Biochemist: How does a nanobody grip a surface that mixes aromatic rings, charged side chains and exposed backbone? That is the problem posed by this site on the UPF0102 protein DXB54_11040 from Eubacteriales.

The target sequence is: MDNKRTIGREKEQIAAEYLCGKGYEILERNFNCRLGEIDIIAREKESNTLVFCEVKYRSSLHYGDPLEAVTPEKIRHICRAAGYYYTYKCGGKQQPCRFDCIAVYGDGSIRHVKDAFGYR

The starting nanobody is: QVQLVESGGRLVQTGGSLRLSCAASGDTSSVDAMGWFRQAPGKEREFVAAIFTDDGSAYYADSVAGRFTISRDNAKNTVALQMNSLKPEDTAIYYCAALSFGMGQSNKRYWGQGTQVTVSS

The predicted pose of the binder on its target:
């Protein structure tokens, strides 16, 4: 019964593989700074959109929207880390950007919510 | 439509201190952070420091952490950069920046005209 739960690294790998299969380029994984953390930073190739992804594990018992697990405080930390990344790593160049949430379920299935929240 | 005006750049000795100021005008309602970048001769423009306009949290490039402090004036449209323990490597044109991180269609950055800082041996 050892692998019924996706651990943090496993869920992020599943999400990264999903994104690659959907035409995204992975730019960063487990991005950390003093202001917060971002699980995956990717580029949606078709639109050239910079995408900041929060990845959540869900057991099969959870019936709600993936956003229900992302608290306002967590969203603030993601937004702070995104601001840092945009400023320091991207040079602040004008480009479309978006915040997504990806739920990885125990059976390996994915629910991807595009534009899950705005900068706040 | 954000206009930025820097002031305070001058010649200082190694180990000295200097304070830069930047005033923002125009439509600042979408500005999420203000900060400073710098460009030394023959190099790319690089990040120095920034401060979020909502709560005043600040962040710094590694090369200046502990020596430089960014702050906002109570007027909310002015930022300052206190530069201590200056080194010749800090010689550059310093640019004020206003940053919008992506409300709506796209993130944006606005620049001032720059102010020269020269640190002599």
């Amino acid at each position: 019964m050892d692998n019924k739960r996706t651990i943090g690294r496993e869920k992020e790998q599943i999400a990264a593989e999903y994104l690659c299969g959907k035409g995204y380029e992975i730019l960063e994984r487990n991005f950390n700074c003093r202001l917060g953390e971002i699980d995956i930073i990717a580029r949606e190739k078709e639109s050239n959109t910079l995408v900041f992804c929060e990845v959540k594990y869900r057991s099969s018992l959870h019936y709600g929207d993936p956003l229900e697990a992302v608290t306002p405080e967590k969203i603030r930390h993601i937004c702070r880390a995104a601001g840092y990344y945009y400023t320091y790593k991207c040079g602040g160049k004008q480009q479309p950007c978006r915040f997504d949430c990806i739920a990885v379920y125990g059976d390996g299935s994915i629910r991807h919510v595009k534009d899950a929240f705005g900068y706040r | 439509q954000v206009q930025l005006v820097e002031s305070g750049g001058r010649l200082v000795q190694t180990g000295g201190s200097l304070r830069l100021s930047c005033a923002a005008s125009g439509d600042t309602s979408s500005v999420d952070a203000m900060g400073w970048f710098r460009q030394a001769p023959g190099k790319e423009r690089e990040f120095v420091a920034a401060i979020f306009t909502d709560d005043g949290s600040a962040y710094y490039a590694d090369s200046v952490a502990g020596r430089f402090t960014i702050s906002r004036d109570n007027a909310k449209n002015t930022v300052a950069l206190q530069m201590n323990s200056l080194k010749p490597e800090d010689t550059a044109i310093y640019y004020c920046a206003a940053l919008s991180f992506g409300m709506g269609q796209s993130n944006k950055r606005y620049w001032g005209q720059g102010t020269q800082v020269t640190v002599s041996s």

Structural biologist: The structures and binding effects we discuss are all inferred by computation, not observed. Numbering runs sequentially along each chain, without an antibody scheme. Every mutation is in the nanobody, and each variant is compared with the baseline, the best design so far.

Biochemist: Rate A33I in CDR1: helps, hurts, or neutral?

Structural biologist: It is predicted to help greatly. A33 has no steady contact, whereas isoleucine reaches target G83 in a helix. Glycine has no side chain, so the larger hydrophobic group probably fills space left open there. This becomes the baseline.

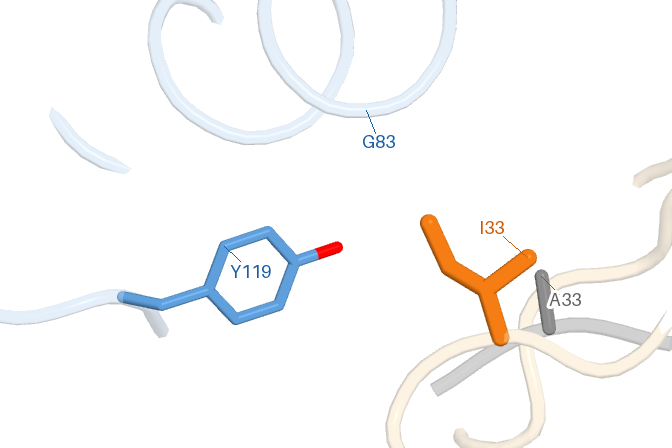
A33I near target G83 and Y119, with the old side chain gray, the new one orange and target residues blue. Here and below, any dashes link polar atoms that lie close in one sampled model; the text goes by what most predictions agree on, which may be fewer bonds.

Biochemist: Predict the effect of F52W in CDR2 with G104N in CDR3 on complex formation.

Structural biologist: It is predicted to be strongly disfavoured. Tryptophan keeps the phenylalanine's contacts with target L35 and R80, adding G83 and a hydrogen bond to Y119. Position 104 only grazes the target either way. Framework F37 loses target T87, but the contacts don't readily explain so large a drop.

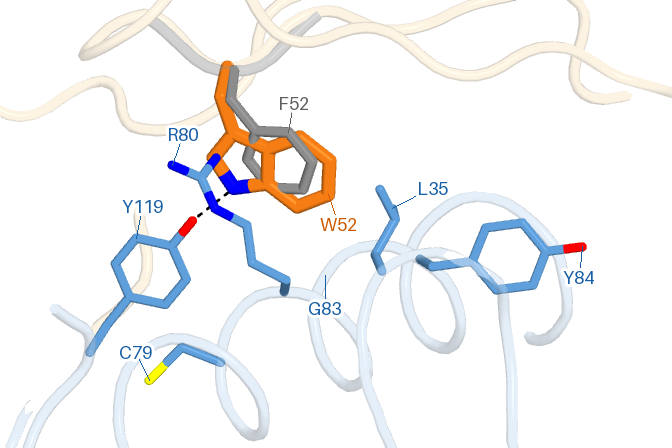
F52W among target L35, R80, G83 and Y119.

Biochemist: What happens to binding with M103R, Q105G and N107T in CDR3?

Structural biologist: It is predicted to improve. Position 103 gives up target F117 and G118, and 105 stays peripheral. Threonine trades the asparagine's hydrogen bonds to target Y86 and Q95 for packing against Y86 and a backbone hydrogen bond to Q94. The loop may sit more comfortably, though no single mutation can take the credit. All three are carried forward.

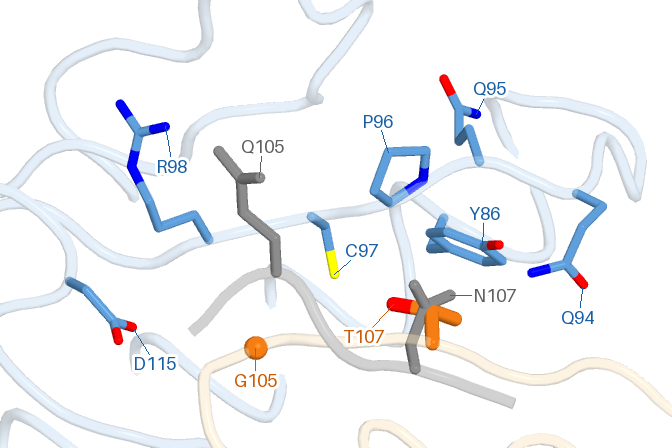
N107T and Q105G beside target Y86 and Q94 through R98.

Biochemist: How do you rate A58I in CDR2 with F101L in CDR3?

Structural biologist: They are predicted to hurt badly. Position 58 keeps its backbone hydrogen bond to target R34. Leucine at 101 retains target Y119 but exchanges C97 for Y86, and the framework loses contacts with target Y88. Leucine may fill this spot less well than a flat ring, but A58I could also contribute.

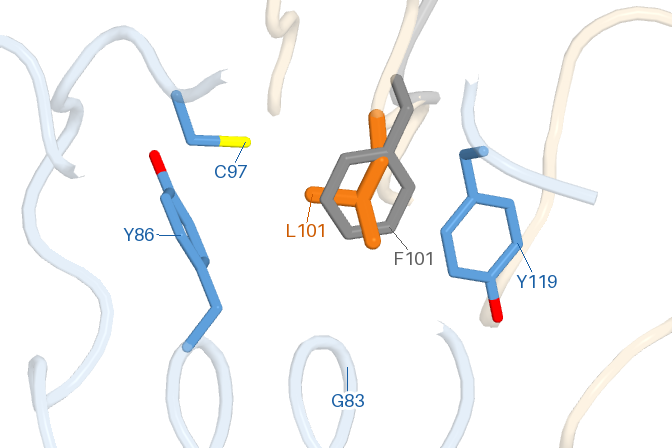
F101L among target G83, Y86, C97 and Y119.

Biochemist: How does complex formation respond to D54S and D55N in CDR2, plus T107Y?

Structural biologist: It is predicted to be strongly disfavoured, and no reliable binding arrangement emerges. In the baseline, both aspartates pair with target R80, D55 also with R76, and T107 lies against target Y86. Lost charge or added bulk could be responsible.

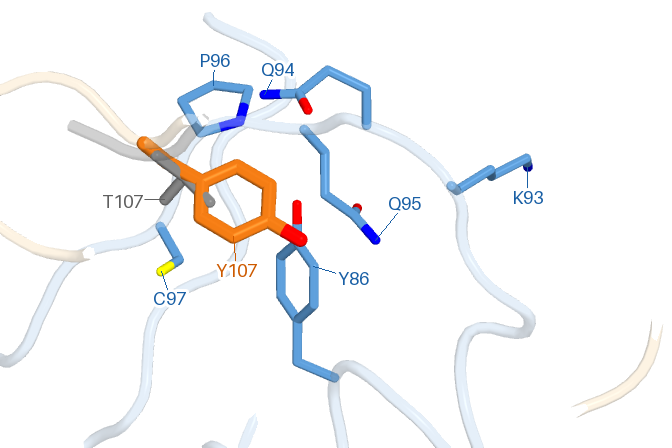
T107Y laid onto the earlier design's pose, near target Y86 and K93 through C97.

Biochemist: What if we go with I33S, Y59L in CDR2 and R109K in CDR3?

Structural biologist: Predicted binding gets much weaker, and the model cannot place the nanobody with confidence. The baseline has I33 on target G83, Y59 against target L35 and Y84 with hydrogen bonds to G83 and T87, and R109 bonded to the target's G92 backbone. All are disturbed together, so I can't single one out.

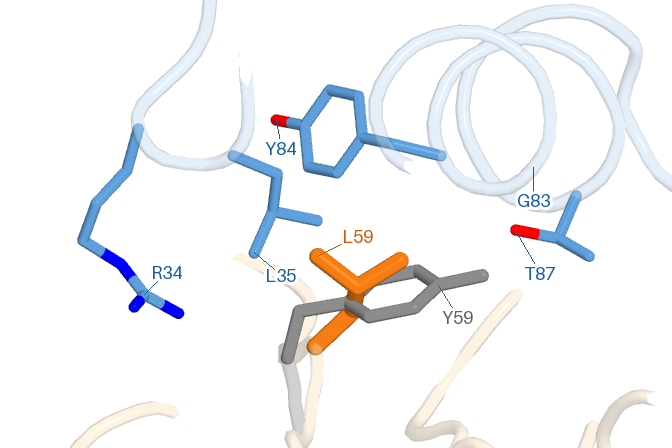
Y59L laid onto the earlier design's pose, near target L35, G83, Y84 and T87.

Biochemist: Rate F52E with D54E.

Structural biologist: Neutral, by prediction. Position 52 loses target L35 but gains a salt bridge with R80 and a hydrogen bond to Y119. E54 keeps target R80 and also reaches R120. The new polar contacts may just offset losing the ring and stripping water from the charges. The baseline stands.

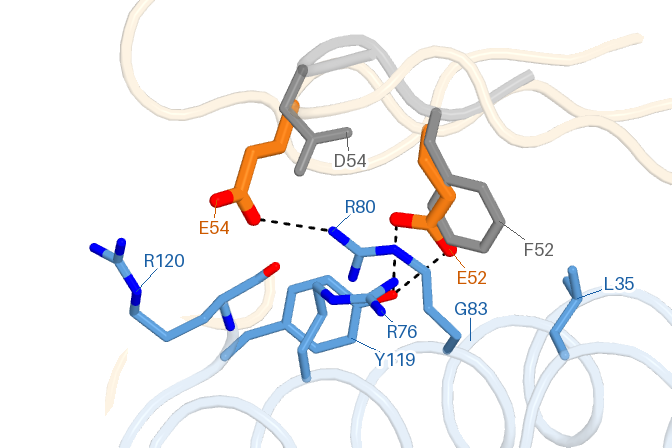
F52E and D54E near target L35, R80, Y119 and R120.

Biochemist: Predict complex formation with D55F and S57G in CDR2, plus F101Y.

Structural biologist: It is expected to be strongly disfavoured. F55 lies against target R80 instead of forming salt bridges, G57 loses the serine's hydrogen bond to it, and D54's salt bridge goes too. Y101 still touches target C97 and Y119. Losing those polar partners of R80 may matter, but so may the added hydroxyl.

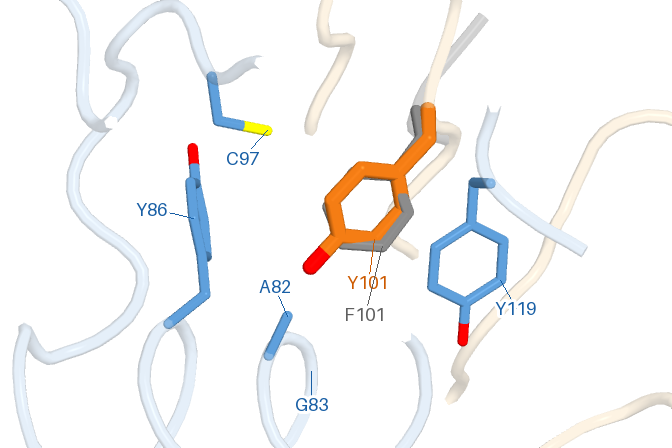
F101Y among target G83, Y86, C97 and Y119.

Biochemist: What happens to binding with D32K in CDR1 and L99V in CDR3?

Structural biologist: It is predicted to stay roughly unchanged. Position 32 rests on target Y119 with either charge, and valine touches target Y86 as leucine does. Both contacts seem tolerant, and neither mutation is kept.

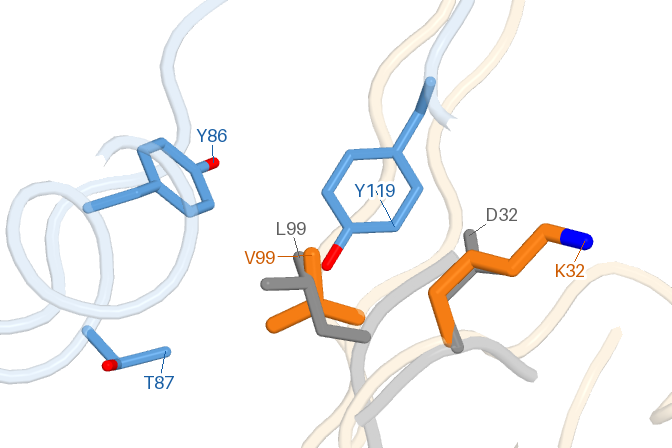
L99V and D32K near target Y86, T87 and Y119.

Biochemist: S57I with L99I: helps, hurts, or neutral?

Structural biologist: The pair is predicted to help. I57 gives up the hydrogen bond to target R80 and only brushes L35, while I99 stays on target Y86. Elsewhere, I33 gains target T87, F101 gains G83 and T107 gains P96, suggesting a snugger overall fit. Both mutations join the baseline.

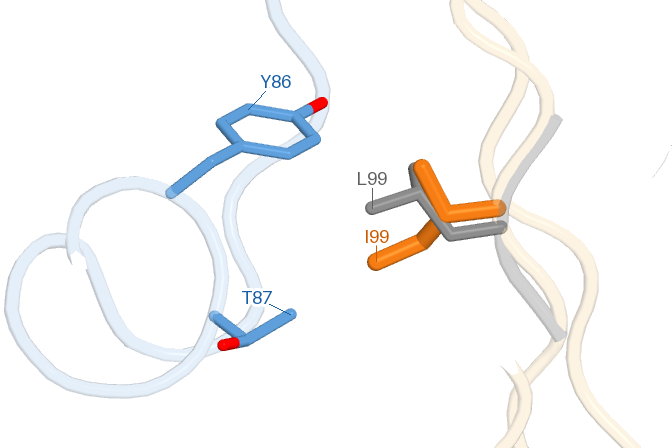
L99I beside target Y86 and T87.

Biochemist: Predict the effect of F101Q on complex formation.

Structural biologist: It is predicted to be strongly disfavoured. Phenylalanine spans target G83, Y86, C97 and Y119, whereas glutamine keeps only Y119. T107 also loses packing against target P96 and C97. A flexible, polar amide is probably a poor substitute for the ring in this largely nonpolar patch.

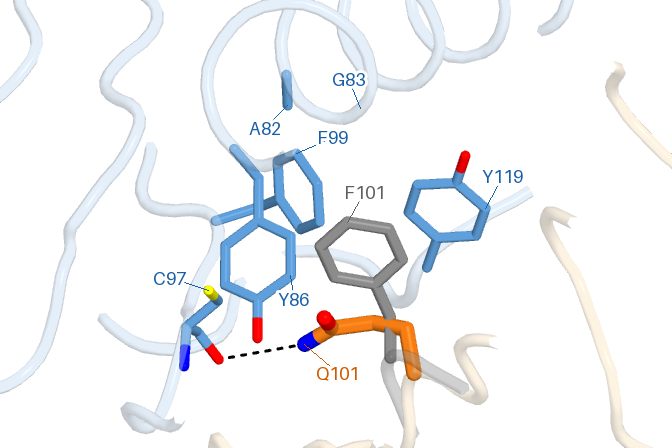
F101Q among target G83, Y86, C97 and Y119.

Biochemist: What does T107R do to binding?

Structural biologist: Predicted binding gets much weaker. Arginine keeps target Q94 and C97 but loses packing on Y86 and P96 and the hydrogen bond to C97's backbone. The nanobody's R109 also lets go of target Y86. A long, charged side chain seems ill suited to where compact threonine fits.

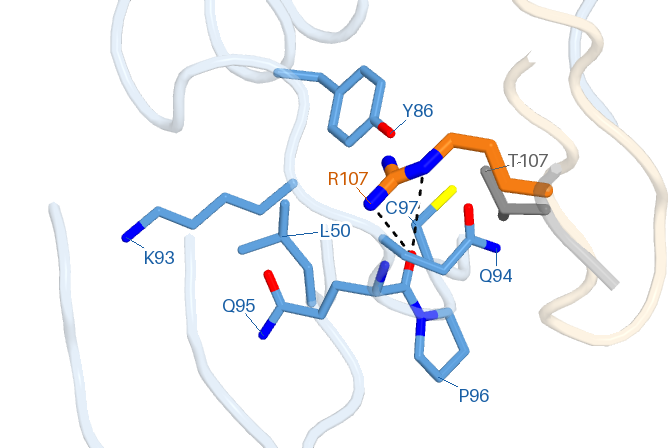
T107R near target Y86, Q94, P96 and C97.

Biochemist: Rate I33N, Y59L and G105F together.

Structural biologist: They are predicted to hurt badly, leaving no dependable model of the complex. They make I33 polar where it covers target G83 and T87, remove Y59's ring and hydroxyl, and add bulk near target P96 and C97. Any of these could be costly.

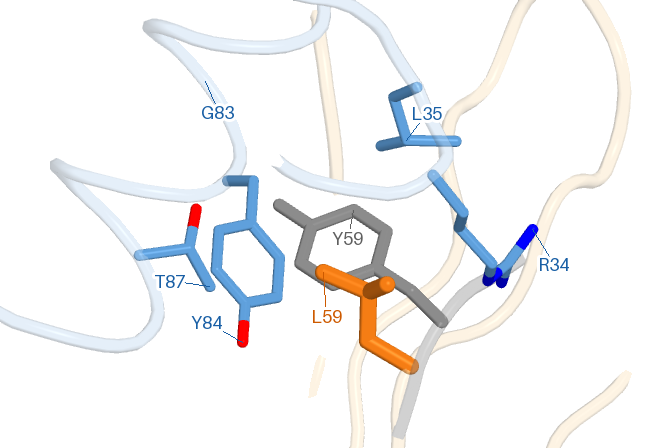
Y59L near target R34, L35, G83, Y84 and T87.

Biochemist: And complex formation with I33Y, F52L and, in CDR3, G102W?

Structural biologist: It is predicted to be strongly disfavoured. Y33 loses target G83, and L52 loses target L35 and Y119. Where glycine hardly touches, tryptophan makes broad contact, including target A82, Y86 and C97. However, F101 loses C97, and R103 loses the salt bridge it makes with target D115 in the current baseline. The large ring may displace its neighbours.

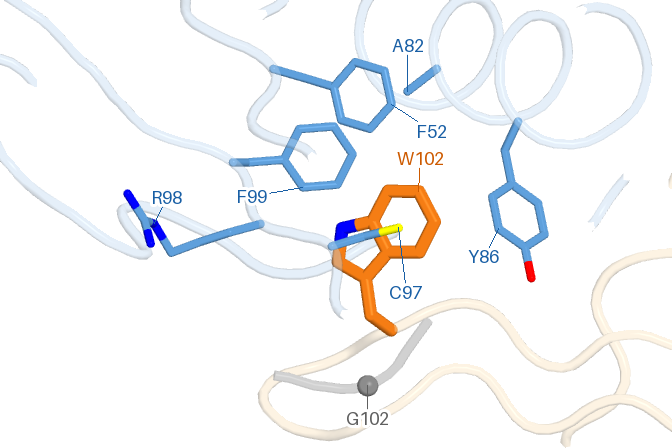
G102W among the target's F52, A82, Y86, C97 and F99.

Biochemist: What happens to binding if we go with Y59S?

Structural biologist: It is predicted to weaken. Serine still touches target Y84 but loses L35 and the hydrogen bonds to T87 and the G83 backbone. It has a hydroxyl, but presumably lacks the reach and surface that tyrosine's ring provides.

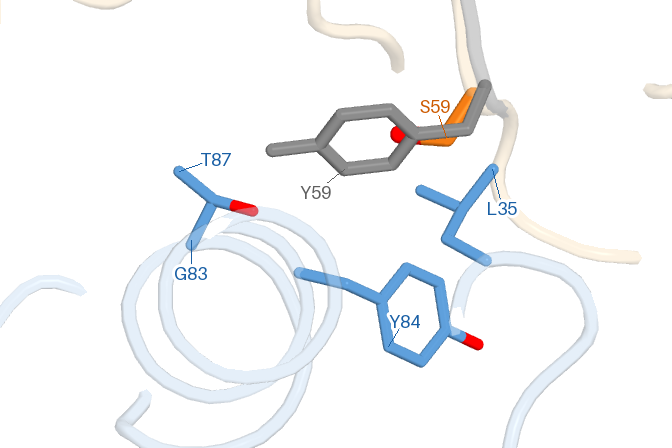
Y59S near target L35, G83, Y84 and T87.

Biochemist: How do you rate D55G?

Structural biologist: Neutral, in the prediction. Both D55 and D54 lose their salt bridges with target R80, while I57 settles against it. Those ion pairs therefore look dispensable in this baseline, perhaps because water or the new packing compensates. D55 stays.

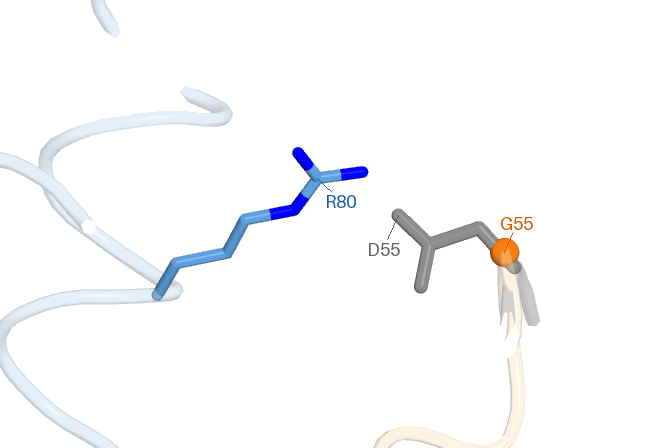
D55G beside target R80.

Biochemist: Predict the effect of K108D in CDR3 on complex formation.

Structural biologist: It is predicted to be essentially unaffected. Either residue only skims target Q94, so the charge probably matters little. The baseline stands.

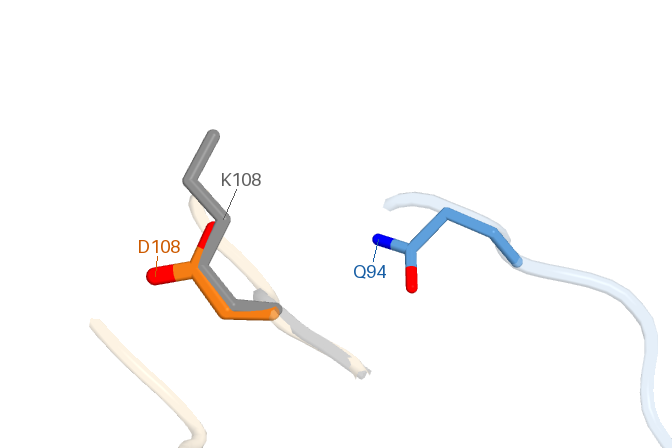
K108D beside target Q94.

Biochemist: Which design comes out best overall?

Structural biologist: The one carrying A33I, S57I, L99I, M103R, Q105G and N107T. It is predicted to bind far better than the start, with a confidently modelled interface.

Its sequence is: QVQLVESGGRLVQTGGSLRLSCAASGDTSSVDIMGWFRQAPGKEREFVAAIFTDDGIAYYADSVAGRFTISRDNAKNTVALQMNSLKPEDTAIYYCAAISFGRGGSTKRYWGQGTQVTVSS

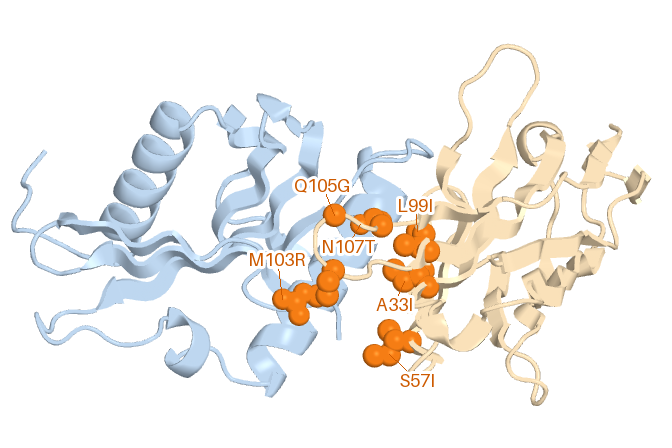
The final complex, with the target pale blue, the nanobody pale orange and side chains that differ from the start as orange spheres.

Biochemist: So what does this target want from a binder?

Structural biologist: The predictions favour close packing along the target helix from G83 to Y88 and the neighbouring loops. Single mutations support isoleucine at 33 over target G83, phenylalanine at 101 between target Y86, C97 and Y119, tyrosine at 59 for both packing and hydrogen bonding, and compact threonine at 107. Framework F37 and F47 and a branched aliphatic residue at 99 extend that surface, while R109 bonds to target backbone, though their individual contributions are unresolved.

Charge at 32, 55 and 108 appears more negotiable. The predictions argue against a polar amide at 101, a long charged residue at 107 or a small one at 59. Added contacts are no guarantee either: the variants with tryptophan at 52 or 102 gain some, yet are predicted to bind far worse.